# Nanobody mutations at a helical surface of a DNA repair methyltransferase

The target was methylated-DNA--protein-cysteine methyltransferase, from a family known for dealing with alkylated guanine in DNA. The site combined a helical surface, bearing basic and aromatic side chains, with the loops around it.

Target sequence: MNTQTEFSQEVLKLIKSIPRGKVITYGDIARLAGHPHGARGVGWLLHSCTKSHNLPWQRVLKSRGALSFPANSHHYLLQKELLEKEDIIIINGHVDLKKYSWDGEP

Starting nanobody: QVQLVESGGGLVQPGGSLRLSCAASGFTLSGYVMIWVRQAPGKGPEWIAYIDPSGKIERDDSTKGRFTISRDNAKNTLYLQMTSLKPEDTALYYCAREEEDSEMKFYRGPGTQVTVSS

Backbone model:
């Protein structure tokens, strides 16, 4: 809501806009928000704001489409379940970015 | 057990300087991505800067010319040097460490309050 950084506001706006059935990486969100090396900032914003902003956190992946948590951890299994409900196929902990990646365009 | 304790905050006049410290215990600070973040009451969270294990630094543009992240590996301590402070810098400042194998889970300290007011 505030305007202390445009990066934070742009990141939250982008994450809210990820379509159902699509995914994007932390790094690509940072690049689209104007700070290509700010992927850790994206991670912090997801950590801090997901509940309060009802963000589709499951749609944000590590590089090469890896799920965001250690394999078979509680949050890994939840992310996997949520993505599968969106008809996204996960193989060996990875989503095929060629098939499911969002490019940030409406 | 991972613990982070921030210090060095306080009341300062506009244009002033502060150096924040983050004492780390339970892990070797230089082996992890470490990040400074802040949040003012009623406002969204902001990242400020991070330093990775190789020593590479990334900063948000809004504070880039005024705030500098650094670390002292011998003391296992992270620092944020703040200069040219403005009222809009008033916030609770935290250091944080990424959890292993996650990019959206962090350990953080309780934070240290910085208040910039005349």

Structures and outcomes alike were computed rather than measured, with each effect drawn from a comparison of predicted interfaces. A script chose the mutations and applied them to the running best. Residues were numbered sequentially along each chain, without an antibody numbering scheme.

## CDR3 along the helix and neighboring loop

Trial 1 made A96Y at the base of CDR3 and ranked about level with the starting design, so alanine stayed. Both side chains rested against target Trp44. Binder Pro45 and Trp47 also reached Trp44 in the mutant, while Pro45 left target Ser48. The ring apparently rearranged the packing without improving it.

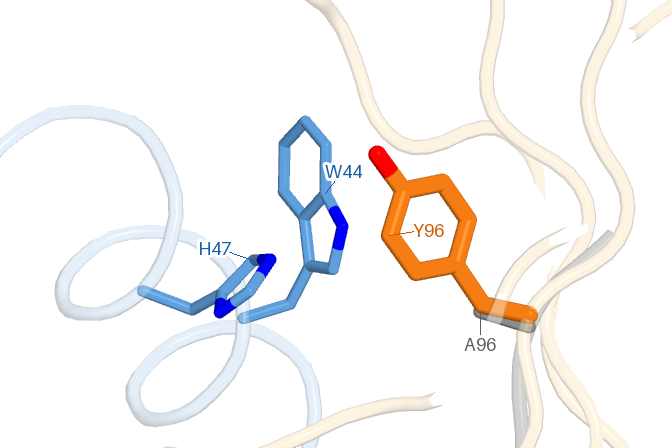
A96Y beside target Trp44 and His47, with the old side chain in gray, the new one in orange and target residues in blue. Dashes in these pictures mark polar contacts in a single prediction; a bond that most other predictions lack is treated as absent in the text.

Trial 2, S102L in CDR3, ranked far lower and was discarded. Serine had hydrogen-bonded to the backbone of target Ser68, and with leucine the complex could not be placed reliably. Leucine cannot make that side-chain bond, and its bulk may have been a poor fit beside the target loop, but the cause remained uncertain.

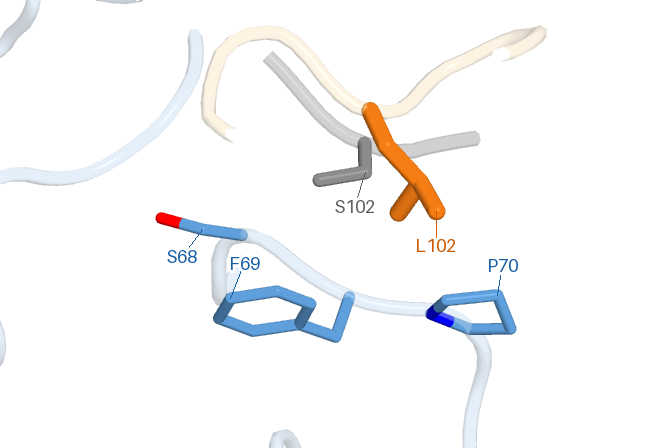
S102L with target Ser68, Phe69 and Pro70.

In trial 3, the CDR3 mutation E98V scored below the running best and was dropped. Glutamate had lain against target Arg40 and formed a salt bridge with it, whereas valine only grazed it. The shorter, neutral side chain probably gave up useful reach and charge pairing together.

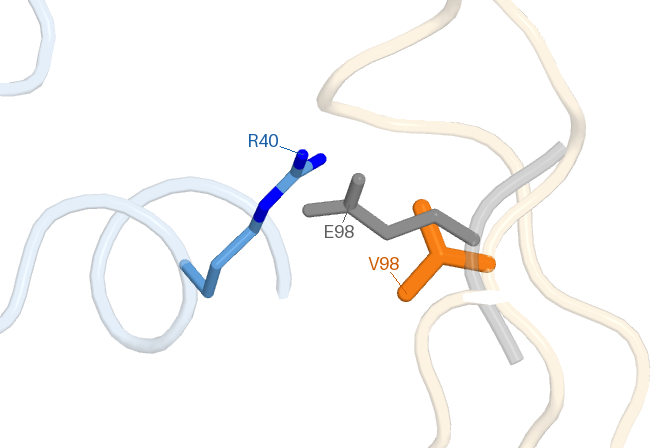
E98V next to target Arg40.

Trial 4 introduced K105L in CDR3, which ranked higher and became the running best. Lysine had contacted target Phe69 and His75, and leucine kept the Phe69 contact. A hydrophobic side chain plausibly suited this aromatic patch, where partly burying a charge would be costly. The gain came even though binder Asp101 left target Pro70 and binder Ser102 lost its bond to target Ser68, suggesting that this bond was dispensable.

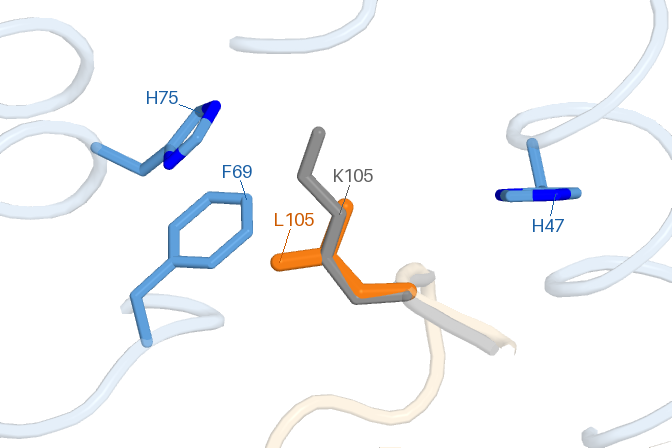
K105L among target His47, Phe69 and His75.

Trial 5 changed the next residue with F106V, which the calculation strongly disfavored, so phenylalanine stayed. Its ring had covered Gly43, Trp44 and His47 on the target helix. The valine variant gave no dependable binding geometry. A small branched side chain probably could not fill the space that a broad ring occupied over the glycine and its aromatic neighbors.

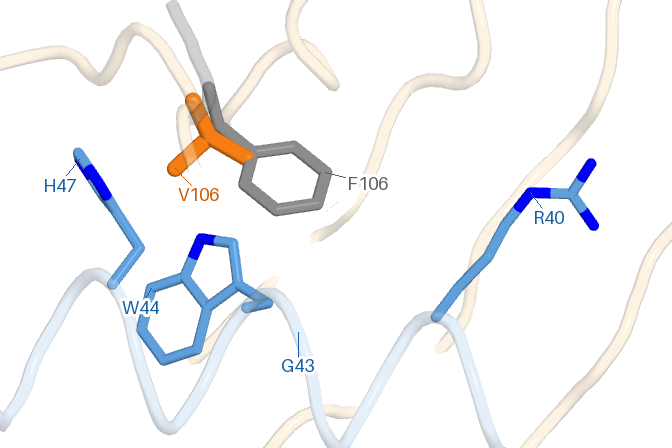
F106V with target Arg40, Gly43, Trp44 and His47.

## The CDRs around target Arg40

Trial 6 paired Y50W with E58Y in CDR2; the pair underperformed in silico and was not kept. Binder Trp50 still touched target Arg40 but lacked tyrosine's hydrogen bond to the backbone of target His37. Binder Tyr58 leaned on His37 as glutamate had. Elsewhere, the binder gained contacts with target Gln4, Thr5 and Trp44, while its Asp61 left target His35. The missing hydrogen bond was a plausible cause, although the mutations were not tested separately.

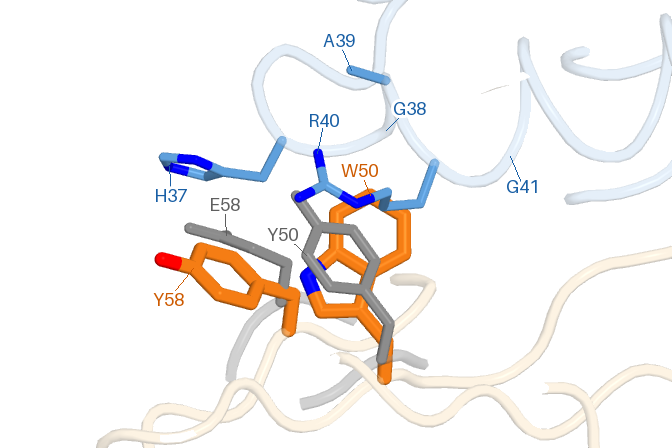
Y50W and E58Y along target residues His37 to Gly41.

With V33F in CDR1, trial 7 ranked lower, and valine remained. Either side chain lay against target Arg40, and binder Asp101 regained its contact with target Pro70. These contacts did not explain the decline.

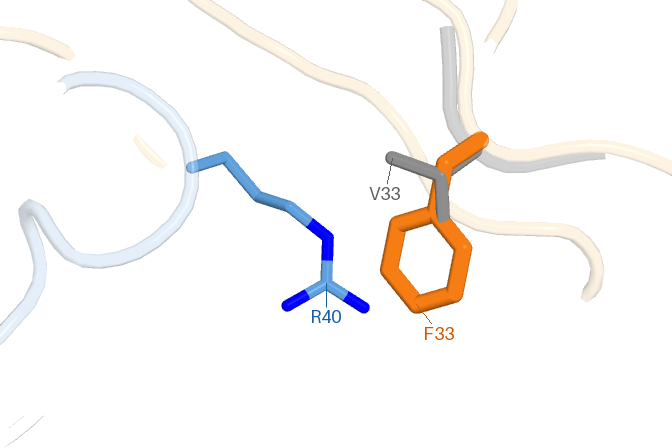
V33F beside target Arg40.

Trial 8 tried F106W in CDR3, which outperformed the running best in silico and was carried forward. Tryptophan retained target Trp44 and His47 and contacted Arg40 in place of Gly43. Binder Tyr50 also gained a hydrogen bond to the Arg40 backbone. An indole offers a broad, electron-rich face that suits arginine as well as other rings. Together with the valine result, this suggested a preference for a large aromatic side chain here.

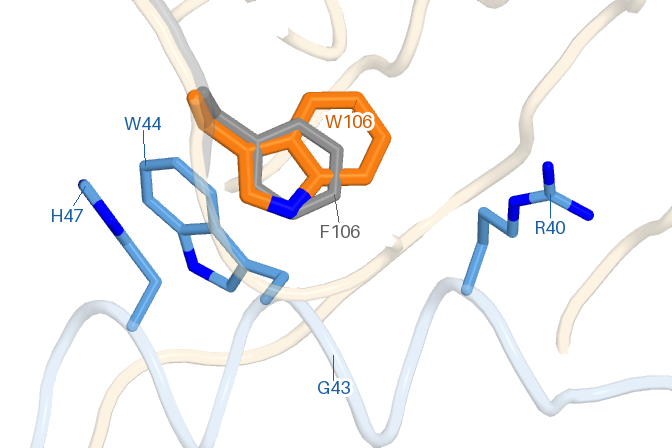
F106W against target Arg40, Gly43, Trp44 and His47.

Trial 9 combined D101G and E103P in CDR3, left the ranking essentially unchanged, and was not adopted. In the running best, binder Asp101 now formed a salt bridge with target Arg40. Glycine lost it but preserved the hydrogen bond from its own backbone to target Lys62. At binder position 103, proline kept target Tyr26 and exchanged Arg40 for Lys62. Gains nearby may have compensated: binder Ser102 bonded to target Ser68 again, and binder Met104 reached target Tyr26 and Phe69.

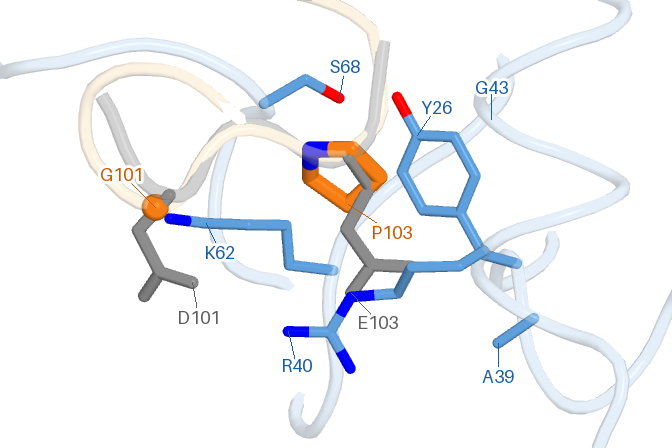
D101G and E103P near target Tyr26, Arg40, Lys62 and Ser68.

In trial 10, I35V in CDR1 and D101L in CDR3 together scored far below the running best and were rejected. Binder Ile35 had only brushed target Arg40 and Trp44, and valine made no consistent contact. Binder Leu101 kept the backbone bond to target Lys62 and touched Pro70, but gave up the salt bridge. Target Arg40 also lost its backbone bond with binder Tyr50 and its contact with binder Glu103. This wider loosening may have mattered, since the previous trial had tolerated losing the salt bridge, but neither mutation could be blamed alone.

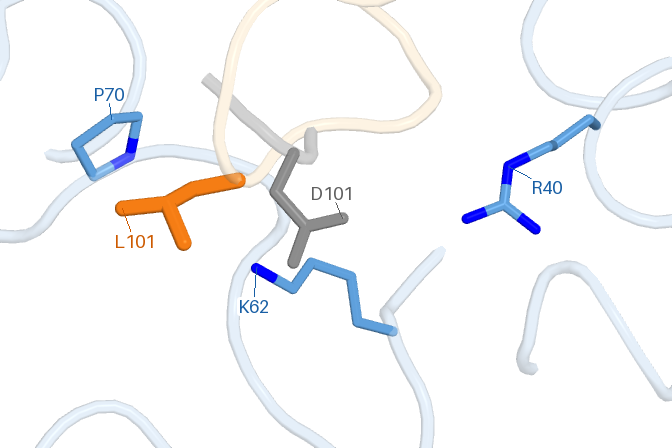
D101L with target Arg40, Lys62 and Pro70.

Trial 11, R59G in CDR2, was neither favored nor disfavored, and arginine was retained. Neither residue held a steady contact with the target in this comparison. Binder Tyr50 lost its bond to the target Arg40 backbone, which suggested that this particular bond counted for little by itself.

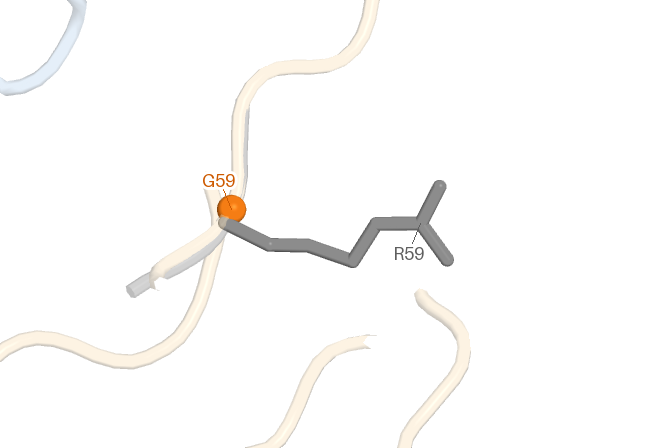
R59G, with no target residue near enough to be drawn.

Trial 12 made D101K and W106T in CDR3, a combination expected to hurt severely and therefore set aside. No reliable arrangement of the complex emerged. The mutations put a positive charge where aspartate had paired with target Arg40, and removed the ring spanning target Arg40, Trp44 and His47. Either could have been responsible, though the result resembled that of F106V.

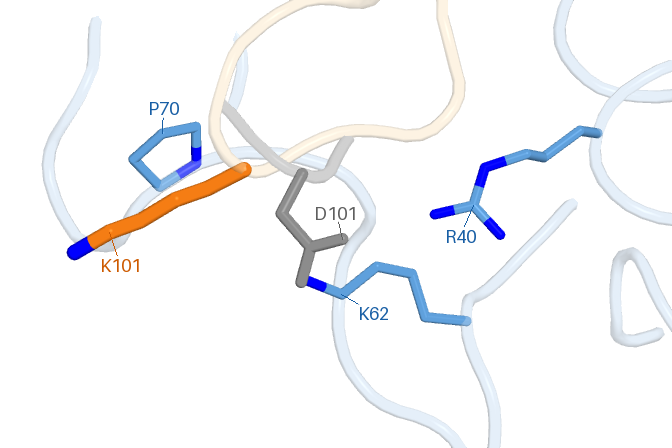
D101K with target Arg40, Lys62 and Pro70.

In trial 13, V33Y in CDR1 ranked on a par with the running best, which stayed in place. Tyrosine contacted target Arg40 just as valine did. Phenylalanine had ranked lower on an earlier background, so size alone did not account for this position's behavior.

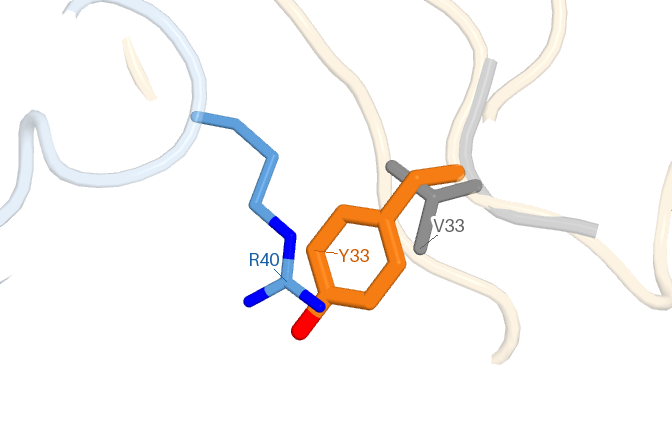
V33Y beside target Arg40.

## CDR2 and CDR3 on the flanks of the helix

Trial 14 joined Y50A in CDR2 with L105S in CDR3, ranked much lower, and was discarded. Alanine lost tyrosine's hydrogen bonds to the backbones of target His37 and Arg40 and scarcely reached Arg40. Binder Leu105 had by then been resting on target Phe69 and His75, while serine merely skimmed His47 and Phe69. Binder Asp101 and Glu103 also lost their Arg40 interactions, although Ser102 and Met104 gained contacts. Shrinking side chains on both flanks probably removed too much packing, with each mutation's share unknown.

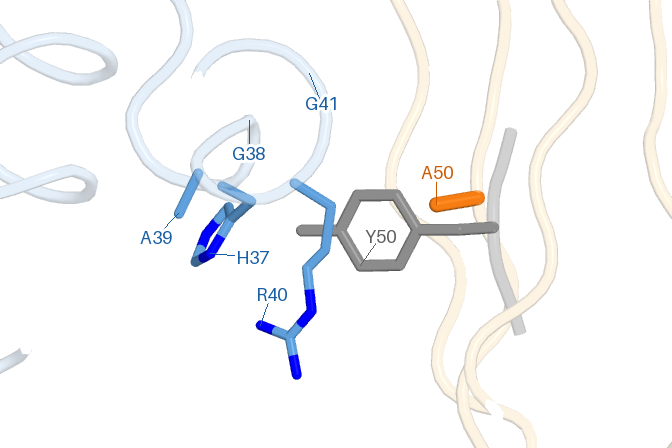
Y50A along target residues His37 to Gly41.

The CDR3 mutations of trial 15, E100K and M104P, were heavily disfavored by the calculation and went no further. Lysine lost glutamate's contact with target Pro70. Methionine had nestled against target Leu46 and Trp57 while its backbone hydrogen-bonded to His47, but proline touched only Phe69. Target Arg40 gained packing from binder Glu98 and lost interactions with binder Tyr50, Asp101 and Glu103. Proline lacks methionine's reach and restricts the backbone, so it may have disturbed the loop, though the charge reversal could also have contributed.

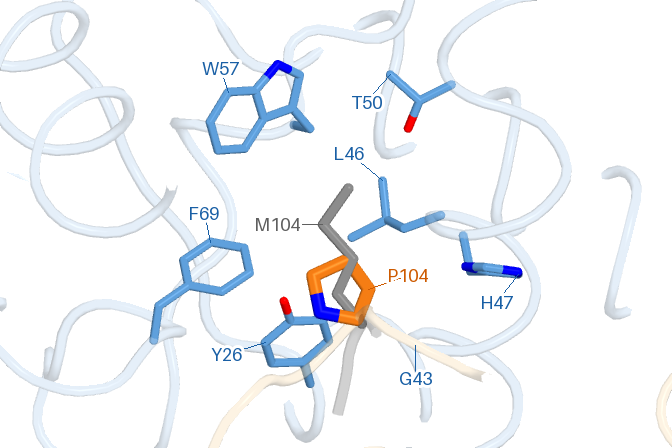
M104P among target Leu46, His47, Trp57 and Phe69.

Trial 16 placed E100Y and E103Y in CDR3 and scored above the running best, replacing it. Binder Tyr100 maintained the contact with target Pro70. Binder Tyr103 kept target Tyr26 and Arg40, added Ala39 and Lys62, and hydrogen-bonded to Arg40, against which binder Glu98 now also packed. Tyrosine can lie against proline or the long stems of basic residues while offering a polar hydroxyl. Either ring might therefore have helped, even though the contacts changed more at position 103.

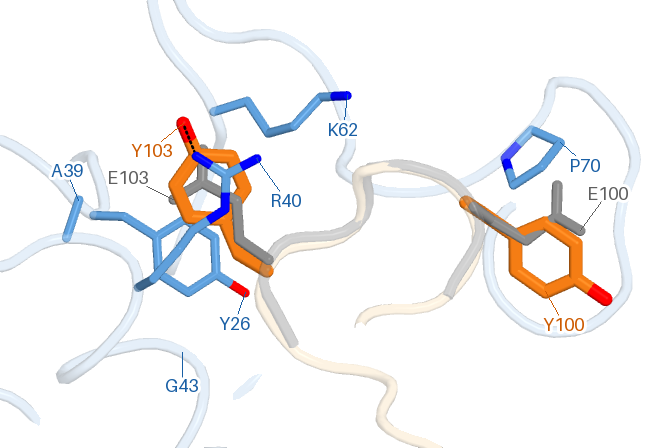
E100Y and E103Y with target Tyr26, Ala39, Arg40, Lys62 and Pro70.

## Polar contacts at target His37, Arg40 and Lys62

Trial 17 tested V33E in CDR1 with D101Q in CDR3 and scored about the same, so neither was kept. Binder Glu33 added a salt bridge to target Arg40. Binder Gln101 lost aspartate's salt bridges, which now involved both Arg40 and Lys62 of the target, but retained the backbone bond to Lys62. Moving the negative charge between loops may have balanced a gain against a loss.

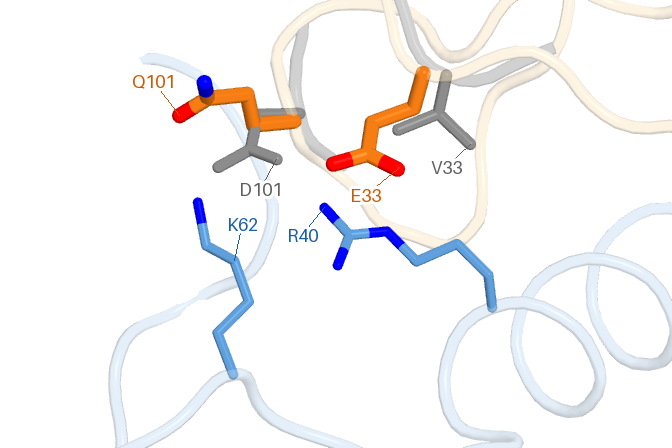
V33E and D101Q near target Arg40 and Lys62.

In trial 18, Y50F in CDR2 underperformed in silico, and tyrosine stayed. Phenylalanine still lay against target Arg40, but the hydrogen bonds to the His37 and Arg40 backbones disappeared. New contacts with target Trp44 from binder Pro45, Ala96 and Arg108 did not make up the difference. Because only the hydroxyl was removed, this was the clearest evidence for its value. The His37 bond seemed the more important, since every replacement of Tyr50 lost it and trial 11 had tolerated losing the other.

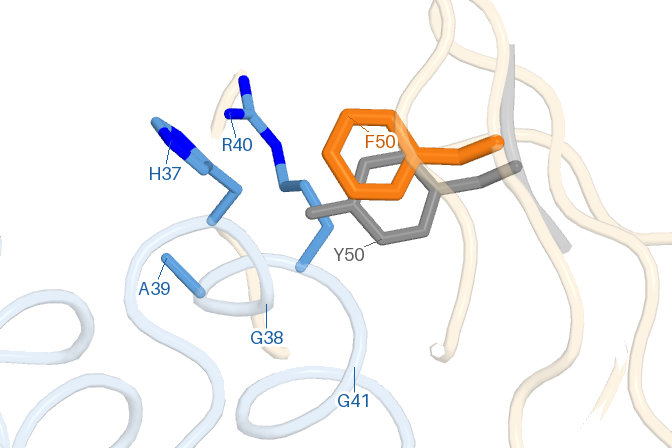
Y50F along target residues His37 to Gly41.

Trial 19 made Y103R in CDR3, which ranked roughly level with the running best and was not adopted. Arginine kept the contacts with target Tyr26, Arg40 and Lys62, but lost Ala39 and the hydrogen bond, and brought positive charge close to both basic residues. Binder Met104 gained a contact with target Thr50. The contacts did not fully explain this tolerance, which cautioned against crediting trial 16 to Tyr103 alone.

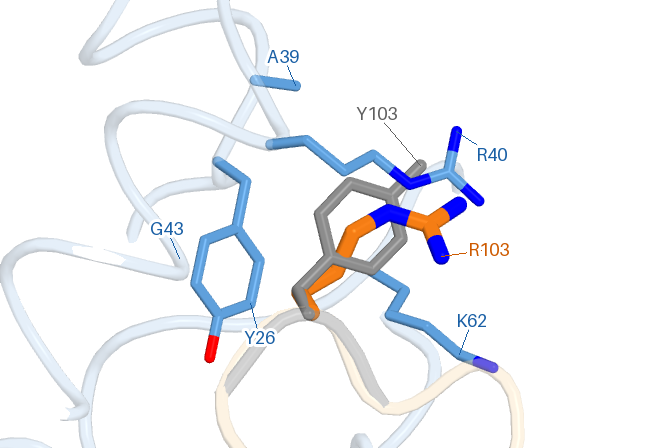
Y103R with target Tyr26, Ala39, Arg40 and Lys62.

## The interface as a whole

The overall best was the design from trial 16, carrying E100Y, E103Y, K105L and F106W. It ranked far higher than the starting nanobody, and its interface was predicted with confidence.

Final sequence: QVQLVESGGGLVQPGGSLRLSCAASGFTLSGYVMIWVRQAPGKGPEWIAYIDPSGKIERDDSTKGRFTISRDNAKNTLYLQMTSLKPEDTALYYCAREEYDSYMLWYRGPGTQVTVSS

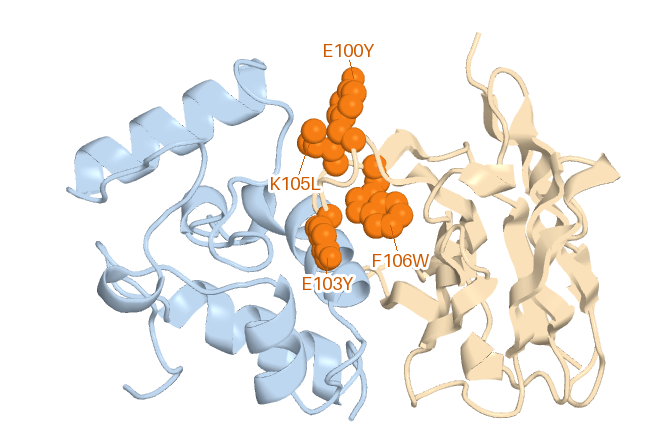
The whole final complex, with the target in pale blue, the binder in pale orange and side chains that differ from the start as orange spheres.

The predictions favored a binder that surrounded target Arg40 and covered the neighboring aromatic surfaces with CDR3. Single mutations supported a large aromatic at binder position 106, with tryptophan the best tried, and leucine over lysine at 105, against target Phe69. They also supported glutamate at binder position 98 to pair with target Arg40, tyrosine at 50 to bond with the target backbone, and the small, polar serine over leucine at 102.

Paired mutations gave less certain support to the binder's tyrosines at 100 and 103, and to keeping its Met104 against target Leu46 and Trp57. Binder position 103 tolerated quite different side chains, and Asp101 could be replaced in some combinations but not others.

The predictions argued against shrinking binder position 106, removing the Tyr50 hydroxyl, swapping Glu98 for valine, or placing leucine at 102 or phenylalanine at 33. Extra bulk alone was not enough: the favored replacements put hydrophobic or aromatic side chains at CDR3 positions that already touched the target.